How does an antibody grip a surface where charged and oily groups lie side by side? This site on YjpA, an uncharacterized Bacillus subtilis protein, combines a helix rich in charges with nonpolar residues on neighbouring strands. A binder has to cover carbon without stranding charges away from water.

The target sequence is MYTYLMLTMRTEKFNQEHVAGHYEFLDRLQAEKRLKMFGPFSDATGGAYVIEADSLEEAAEIGHADPLVASGSSELTIKEWKLKK

The starting antibody Fv is VH: EVQLLESGGGLVQPGGSLRLSCAASGFTVIDYIMSWVRQAPGKGLEWVSSILEFSDDTYYADSVKGRFTISRDNSKNTLYLQMNSLRAEDTAVYYCARVLYGVPLYENDEDVWGQGTTVTVSS VL: QAVLTQPASLSASPGASASLTCTLRSGIDVGYKIVYWYQQKPGSPPQYLLRYLSDSDKQQGSGVPSRFSGSKDASANAGILLISGLQSEDEADYYCMIFPPIILVFGGGTKLTVL

Predicted structure:
């Protein structure tokens, strides 16, 4: 399992109707114990969440199922994050 | 101390309007999802409306869509509910609530409810 | 069809345990939902008790005694509020809530009587 930062920045096509589906998607990830943290950015430009996945390909499959991304309301950027503490 | 204080309730005729206010202290309202929840006499809790943190994204129960508008004034740290075209079934105590979605990483934040303000819609 | 179903009332003796159920309608899996619990006494606003997703993802409200706990019964598709060591002050209405897509969905409430 590796850690991935999932950045979801709003596009010009953003429609708030997909936000509810985004939180349902996060609920499923949290229940599957994949979601480590999440939250919106305070400037309202988007948000981010952190997941565990076996590969970048798996992280991408997960992230593209997000209704915000699938609808084009947000653009997804994925970074493998080698966290230190 | 975190507090929510509702005001603006009263007696109004059907078809009338009221604006409820919820003054917040001890926290900044834009940082949280804020909600209005109502309770008719002798009945349970009913969600009315929410506004998302940091944005103007708003959501309404089907029973109030088109009649009610939630808004926020960040300079006054105050949440509002504009209620138009009021009906007898809108009679309730209206609570302002900060209901948390998720578990904050570093904070001991928890849900906070106001004391409520009463709206009576009656001829 | 109600999204959350709670029994209208429940009675239990002082010192006993009460198990309050919150059943989600078919099509909503309790396993994926954070279940919130609130206590309301007559003339007062609801007070937050706790929320529960799993044993590793939960929060007890500030000042809420440890005898209040959350769990789930997956076979019944239900959230559970367990109150052990019942005291007379636990007599109240109890509401469950889920937070599906940015809306708050409440159960009808359970009136707990301690006799």
């Amino acid at each position: 399992m590796y850690t991935y930062l999932m950045l979801t920045m709003r596009t010009e096509k953003f429609n708030q109707e997909h936000v509810a589906g985004h939180y349902e998607f996060l609920d499923r990830l949290q229940a599957e114990k994949r979601l480590k943290m999440f939250g919106p950015f305070s400037d309202a430009t988007g948000g981010a969440y952190v997941i565990e996945a076996d590969s970048l390909e798996e992280a991408a499959e997960i992230g593209h199922a997000d209704p915000l991304v699938a609808s084009g309301s947000s653009e997804l950027t994925i970074k493998e994050w080698k966290l230190k503490k | 101390e975190v507090q929510l204080l509702e005001s603006g309730g009263g007696l109004v005729q059907p078809g009338g309007s009221l604006r409820l206010s919820c003054a917040a202290s001890g926290f900044t309202v834009i940082d949280y999802i804020m909600s209005w929840v109502r309770q008719a006499p002798g009945k349970g809790l009913e969600w009315v409306s929410s506004i998302l943190e940091f944005s103007d994204d708003t959501y309404y129960a089907d029973s109030v869509k088109g009649r009610f508008t939630i808004s926020r004034d960040n300079s006054k740290n105050t949440l509002y509910l504009q209620m138009n075209s009021l009906r007898a079934e809108d009679t309730a105590v209206y609570y302002c609530a900060r209901v948390l979605y998720g578990v904050p990483l570093y904070e001991n934040d928890e849900d906070v409810w106001g004391q409520g303000t009463t709206v009576t819609v009656s001829s | 069809q109600a999204v959350l179903t709670q029994p209208a009332s429940l009675s239990a003796s002082p010192g006993a345990s009460a198990s309050l159920t919150c059943t989600l309608r078919s099509g909503i899996d309790v396993g994926y939902k954070i279940v919130y619990w609130y206590q309301q006494k007559p003339g007062s606003p609801p007070q937050y008790l706790l929320r529960y997703l799993s044993d590793s993802d939960k929060q007890q409200g500030s000042g809420v005694p440890s005898r209040f706990s959350g769990s789930k019964d997956a076979s019944a598709n239900a959230g559970i509020l367990l109150i052990s060591g019942l005291q007379s002050e636990d007599e109240a209405d109890y509401y469950c809530m889920i937070f599906p897509p940015i809306i708050l969905v409440f159960g009808g409430g359970t009136k707990l009587t301690v006799l």

Residues are numbered sequentially along each chain. Every structure and outcome here is a computed estimate, and none is a measurement.

At the outset, the heavy-chain CDR-H2 loop meets target Arg10, Gln16, Pro40 and Ser42, while heavy-chain Tyr101 and the light-chain loops lie along the helix. Each mutant is built on, and compared with, the best design so far, which we call the template.

## Heavy-chain Val103

Can heavy-chain p.Val103Phe be regarded as beneficial for engaging the target? Yes, it is predicted to be beneficial. Valine at this CDR-H3 position makes no lasting contact, whereas phenylalanine rests against target Gln30, Leu35, Lys36, Met37 and Phe38. The ring presumably fills a space between helix and strand that valine cannot reach. This mutant becomes the template.

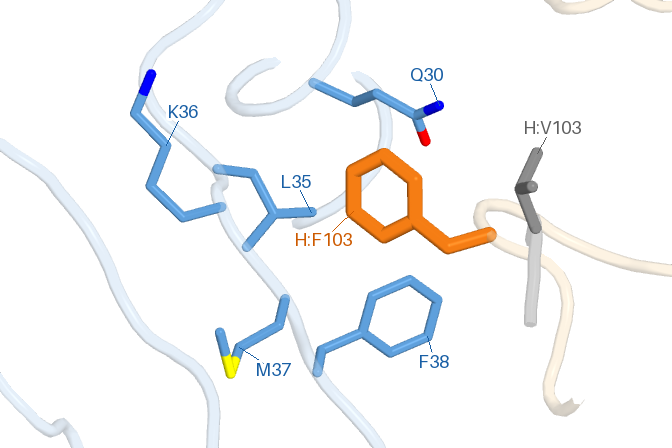
Heavy-chain p.Val103Phe, with the old side chain gray, the new one orange, and target Gln30, Leu35, Lys36, Met37 and Phe38 blue. Dashes in these pictures mark polar contacts in a single prediction; the text goes by what most predictions agree on, which may be fewer bonds.

## Light-chain Tyr32

After light-chain p.Tyr32Glu, does the antibody bind more or less avidly? Less avidly, the prediction suggests. The CDR-L1 tyrosine lies against target Arg28 and Ala31, but glutamate keeps only Arg28, and heavy-chain Phe103 loses part of its seat. An acid may be unwelcome beside an already acidic helix. Tyrosine stays.

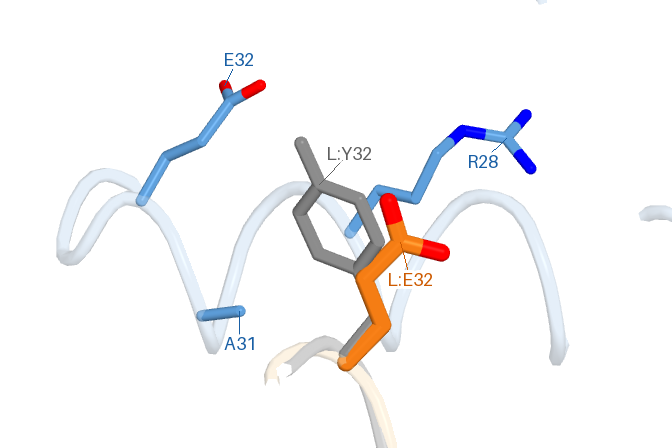
Light-chain p.Tyr32Glu beside target Arg28, Ala31 and Glu32.

## Heavy-chain Phe103

Where does the heavy-chain p.Phe103Glu mutant land relative to the template? It is predicted to fall below it. Glutamate holds none of the ring's contacts, and light-chain Lys33 loses its salt bridge to target Asp27. A carboxylate probably prefers water to this patch, so we keep phenylalanine.

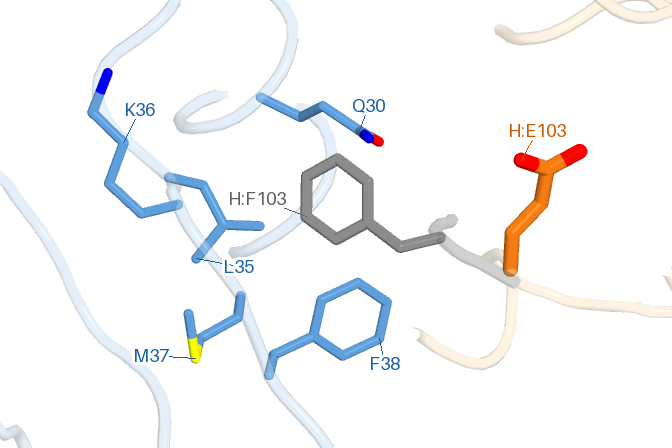
Heavy-chain p.Phe103Glu with target Gln30 and Leu35 through Phe38.

## Light-chain Leu53 and Pro101

Can light-chain p.Leu53Tyr and p.Pro101Leu together be considered beneficial? No, the pair is modelled as strongly detrimental. Tyrosine keeps leucine's contact with target Gln30 and hydrogen bonds to the Ala31 backbone, while the new leucine adds target Glu24 to proline's Ala20. However, heavy-chain Tyr101 loses its hydrogen bond to the target Tyr23 backbone, and heavy-chain Phe103 leaves Gln30. Extra bulk may displace CDR-H3, though we cannot blame either edit alone. Both are dropped.

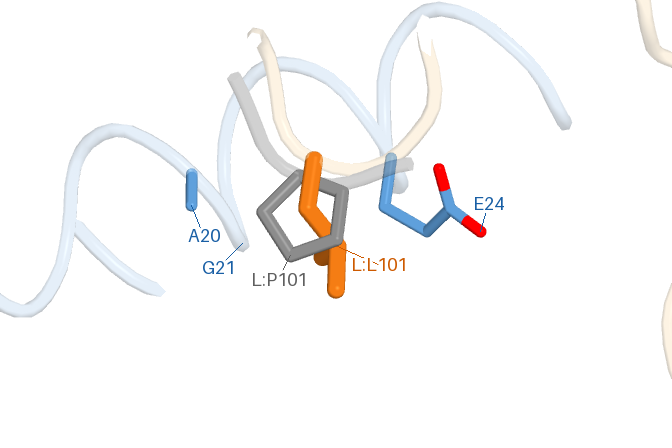
Light-chain p.Pro101Leu near target Ala20, Gly21 and Glu24.

## Heavy-chain Tyr101 and Phe103

With heavy-chain p.Tyr101Ile and p.Phe103Leu, is binding more or less avid? Less avid, by prediction. Isoleucine still touches target Tyr23 but gives up tyrosine's contact with Phe38 and its hydrogen bonds to Asp27 and the Tyr23 backbone. Leucine finds no stable hold where phenylalanine sat. The smaller side chains seem to lack reach, although their effects are not separated. Both rings remain.

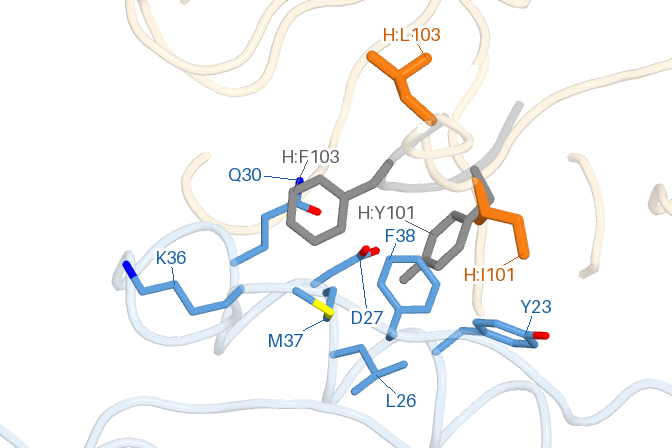
Heavy-chain p.Tyr101Ile and p.Phe103Leu among target residues including Tyr23, Asp27, Gln30 and Phe38.

## Asparagine at light-chain 32

Where does light-chain p.Tyr32Asn place the design? Below the template, as computed. Asparagine retains target Ala31 but lets go of Arg28. Heavy-chain Tyr101 also trades its hydrogen bonds to target Asp27 and the Tyr23 backbone for a different bond to Tyr23, so the cost may be partly indirect. The template stands.

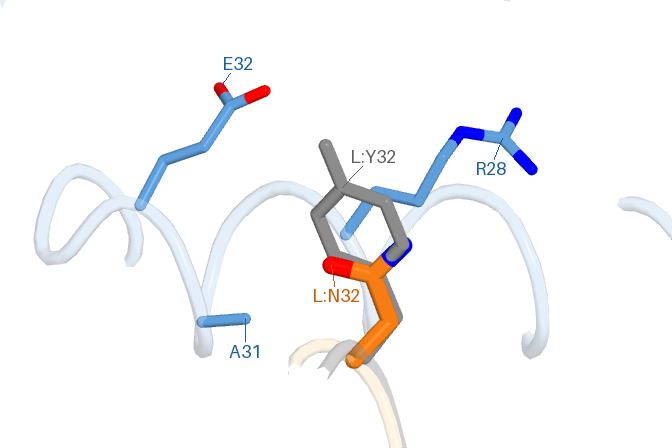
Light-chain p.Tyr32Asn beside target Arg28, Ala31 and Glu32.

## Light-chain Phe99

Does light-chain p.Phe99Arg count as beneficial for engagement? Yes, the prediction favors it. Both side chains at this CDR-L3 position only graze target Asp27, so direct contacts do not explain the gain. A positive charge plausibly complements the acidic helix face, and nearby light-chain Pro101 and Ile102 pick up target Glu24 and Val19, respectively. Arginine joins the template.

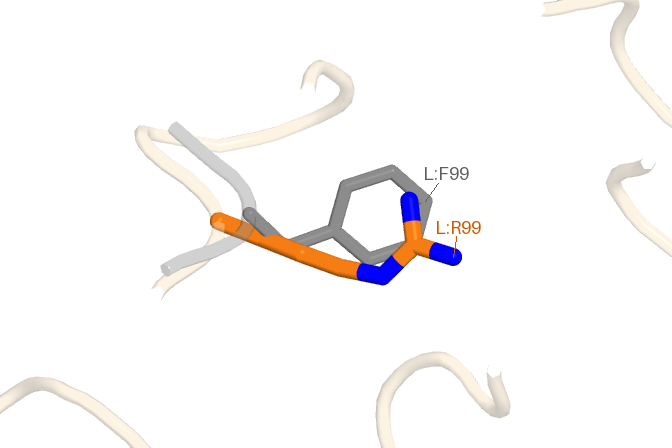
Light-chain p.Phe99Arg, with no target residue near enough to be drawn.

## Light-chain Ile34

After light-chain p.Ile34Asn, is the target held more or less avidly? Far less avidly, in the model. Isoleucine only brushes target Gln30, whereas asparagine hydrogen bonds to it. Yet heavy-chain Phe103 loses target Lys36 and Met37, and light-chain Pro101 loses target Tyr23. Isoleucine may support the surrounding loops in a way that a new hydrogen bond cannot replace. We retain it.

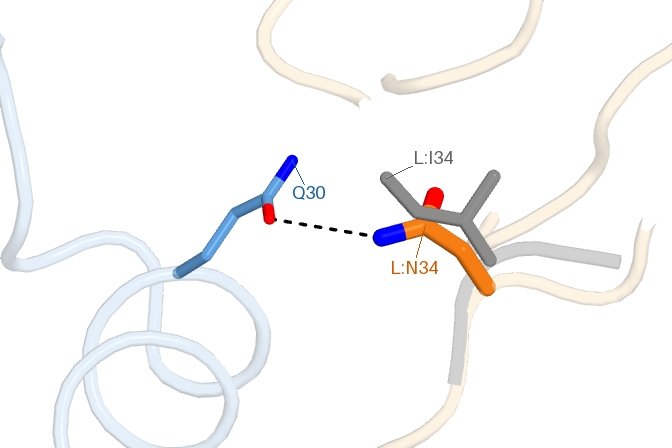
Light-chain p.Ile34Asn next to target Gln30.

## Heavy-chain Asp57

Where does heavy-chain p.Asp57Ile land against the template? Slightly above it, by prediction. Aspartate forms a salt bridge with target Arg10 and touches Gln16. Isoleucine surrenders the bridge, keeps Gln16 and adds Phe14. Covering an aromatic surface is perhaps worth a little more here than pairing charges that water also solvates well. The edit is carried forward.

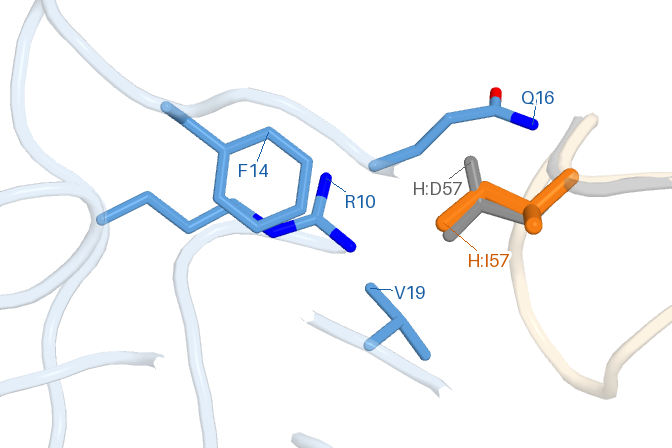
Heavy-chain p.Asp57Ile with target Arg10, Phe14, Gln16 and Val19.

## Light-chain Ile102

Can we call light-chain p.Ile102Met beneficial? No, it is predicted to be inconsequential. Methionine preserves isoleucine's contacts with target Ala20 and Tyr23 while losing Val19. Either nonpolar side chain appears to cover this part of the helix adequately, and isoleucine stays.

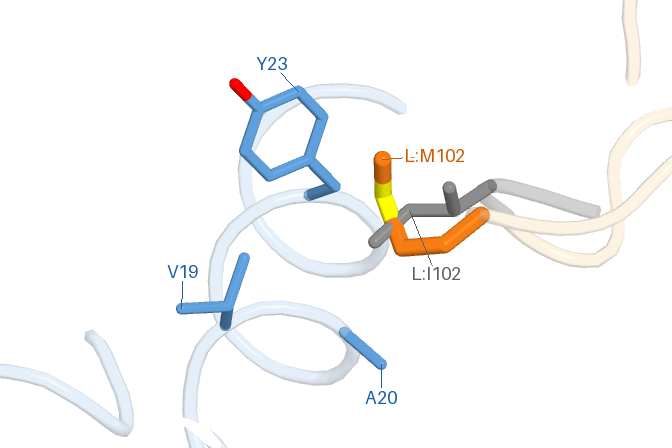
Light-chain p.Ile102Met near target Val19, Ala20 and Tyr23.

## Light-chain Ser54

Does light-chain p.Ser54Asp make binding more or less avid? Apparently neither, as modelled binding looks unchanged. The CDR-L2 serine's hydrogen bond to target Lys33 becomes a salt bridge. The added attraction may be offset by the cost of drawing water away from the charges. Serine remains.

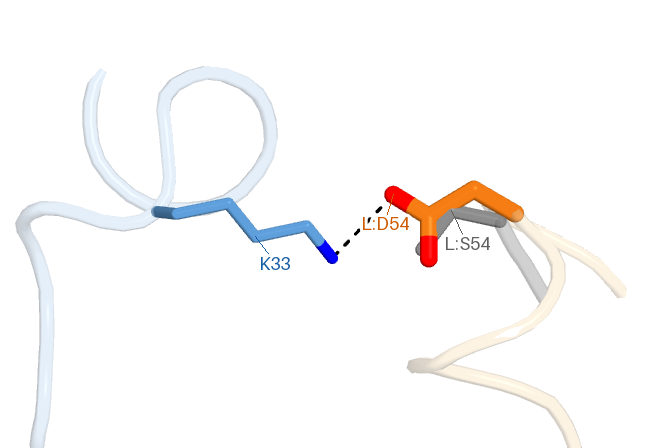
Light-chain p.Ser54Asp beside target Lys33.

## Light-chain Ser56

Where does the light-chain p.Ser56Gln mutant stand? About level with the template, as computed. Glutamine leans on target Lys33 in place of serine's hydrogen bond, and light-chain Ser54 loses its own bond to that lysine. These bonds evidently contribute little on balance. The edit is not adopted.

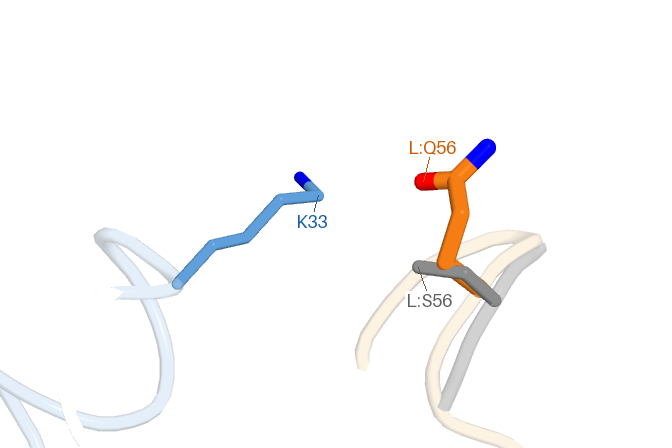
Light-chain p.Ser56Gln beside target Lys33.

## Heavy-chain Ile33 and Gly102

Are heavy-chain p.Ile33Phe and p.Gly102Thr jointly beneficial? No, they are expected to be detrimental. Phenylalanine loses isoleucine's faint touch on target Tyr23. Threonine presses against and hydrogen bonds to target Gln30, which glycine merely skims, but heavy-chain Tyr101 no longer packs against target Asp27 and light-chain Leu53 leaves Ala31. Crowding or lost glycine flexibility could be responsible, and the pair cannot tell us which. Neither edit is kept.

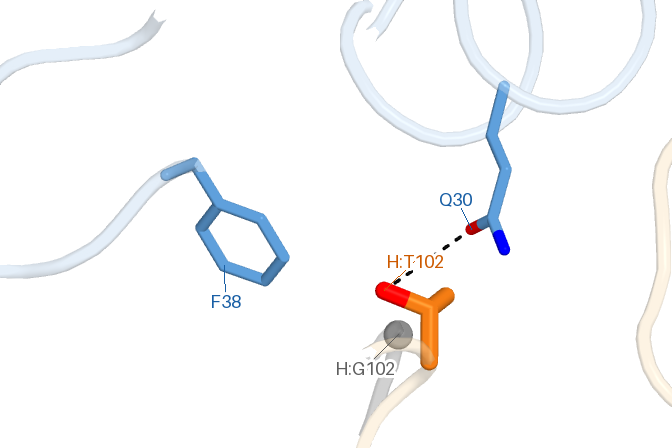
Heavy-chain p.Gly102Thr with target Gln30 and Phe38.

## Tryptophan at light-chain 32

After light-chain p.Tyr32Trp, should we expect more or less avid binding? Neither, since predicted binding hardly moves. Tryptophan covers target Arg28 and Ala31 just as tyrosine does, while light-chain Lys33 loses its salt bridge to target Glu24. The larger ring finds no new partner, and the template is unchanged.

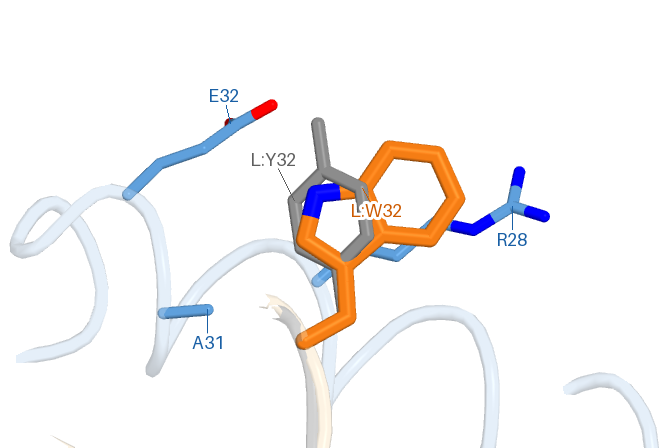
Light-chain p.Tyr32Trp beside target Arg28, Ala31 and Glu32.

## Proline at heavy-chain 103

Where does heavy-chain p.Phe103Pro land relative to the template? Below it, in the prediction. Of the patch spanning target Gln30 and Leu35 through Phe38, proline reaches only Phe38. Like valine, glutamate and leucine, it seems unable to stand in for a broad aromatic face. Phenylalanine stays.

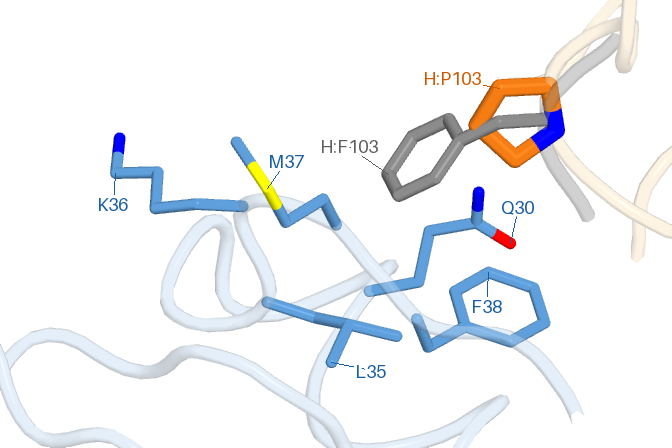
Heavy-chain p.Phe103Pro with target Gln30 and Leu35 through Phe38.

## Heavy-chain Ile57

Can heavy-chain p.Ile57Tyr be regarded as beneficial? No, its computed effect is negligible. Tyrosine keeps isoleucine's contacts with target Phe14 and Gln16 and extends to Val19. Reaching Phe14 may be most of what this position can offer, and isoleucine, which already does so, remains.

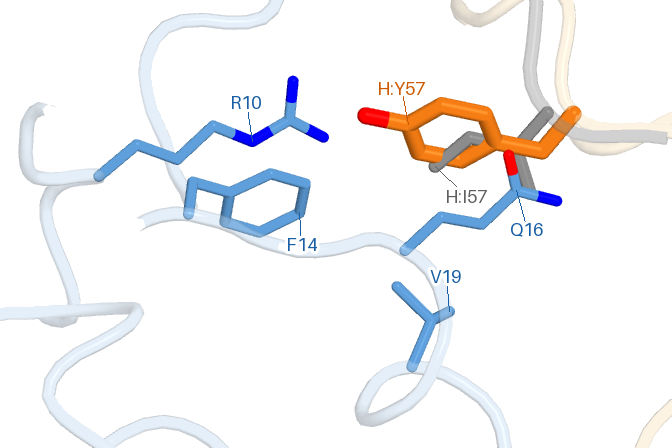
Heavy-chain p.Ile57Tyr with target Arg10, Phe14, Gln16 and Val19.

## Glutamine at light-chain 32

With light-chain p.Tyr32Gln, does the antibody bind more or less avidly? Predicted binding looks much the same. Glutamine replaces tyrosine's packing with glancing contacts to target Asp27, Arg28 and Ala31, while heavy-chain Leu52 and Glu53 gain contacts with target Tyr23 that may compensate. A ring thus appears dispensable here, and lost packing alone cannot explain the glutamate and asparagine mutants. The template keeps tyrosine.

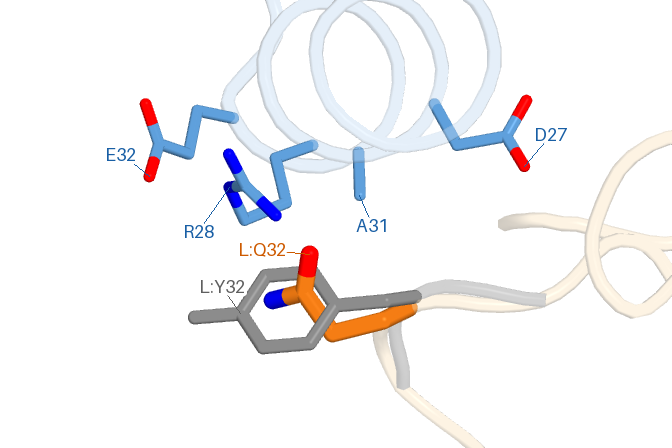
Light-chain p.Tyr32Gln beside target Asp27, Arg28, Ala31 and Glu32.

## Light-chain Pro100 and Pro101

Where do light-chain p.Pro100Leu and p.Pro101Glu put the design? Slightly above the template, as modelled. Leucine just grazes target Glu24, where its proline has no settled contact. Glutamate keeps the other proline's target Ala20 and Glu24, loses Tyr23 and adds a backbone hydrogen bond to Glu24, perhaps because removing proline frees an amide hydrogen. Heavy-chain Ile33, Phe54 and Tyr59 gain packing, while heavy-chain Tyr101 loses its hydrogen bonds. Both edits are kept, and the credit belongs to the pair.

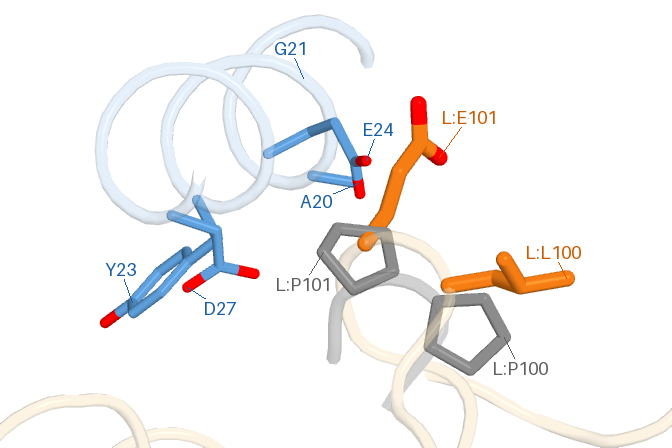
Light-chain p.Pro100Leu and p.Pro101Glu near target Ala20, Gly21, Tyr23, Glu24 and Asp27.

## What does this site ask of a binder?

The best design of the series, predicted to be far better than the start, combines heavy-chain p.Asp57Ile and p.Val103Phe with light-chain p.Phe99Arg, p.Pro100Leu and p.Pro101Glu.

Its sequence is VH: EVQLLESGGGLVQPGGSLRLSCAASGFTVIDYIMSWVRQAPGKGLEWVSSILEFSDITYYADSVKGRFTISRDNSKNTLYLQMNSLRAEDTAVYYCARVLYGFPLYENDEDVWGQGTTVTVSS VL: QAVLTQPASLSASPGASASLTCTLRSGIDVGYKIVYWYQQKPGSPPQYLLRYLSDSDKQQGSGVPSRFSGSKDASANAGILLISGLQSEDEADYYCMIRLEIILVFGGGTKLTVL

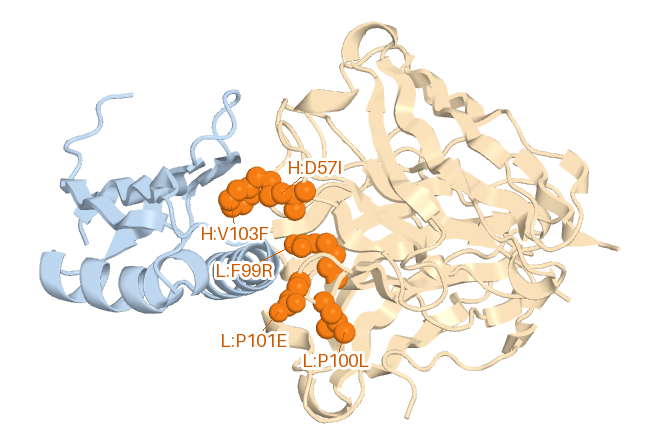
The whole final complex, with the target pale blue, the binder pale orange and side chains that differ from the start as orange spheres.

The predictions favor phenylalanine at heavy-chain 103, seated against target Gln30 and Leu35 through Phe38, with heavy-chain Tyr101 and a nonpolar light-chain 102 covering target Tyr23. They also favor positive charge opposite the acidic helix: in the confidently modelled final interface, light-chain Arg99 pairs with target Asp27, and light-chain Lys33 with target Glu24. Smaller gains come from a hydrophobic heavy-chain 57 against target Phe14, and from leucine and glutamate together at light-chain 100 and 101.

Light-chain 32 accepts tyrosine, tryptophan or glutamine but fares worse with glutamate or asparagine, and the contacts around target Lys33 look forgiving. The predictions argue against smaller or acidic replacements for heavy-chain Phe103, against asparagine at light-chain 34, and against the bulkier pairs tried at light-chain 53 and 101 and heavy-chain 33 and 102. On this surface, an added hydrogen bond is not expected to pay if it loosens the seat of heavy-chain Phe103.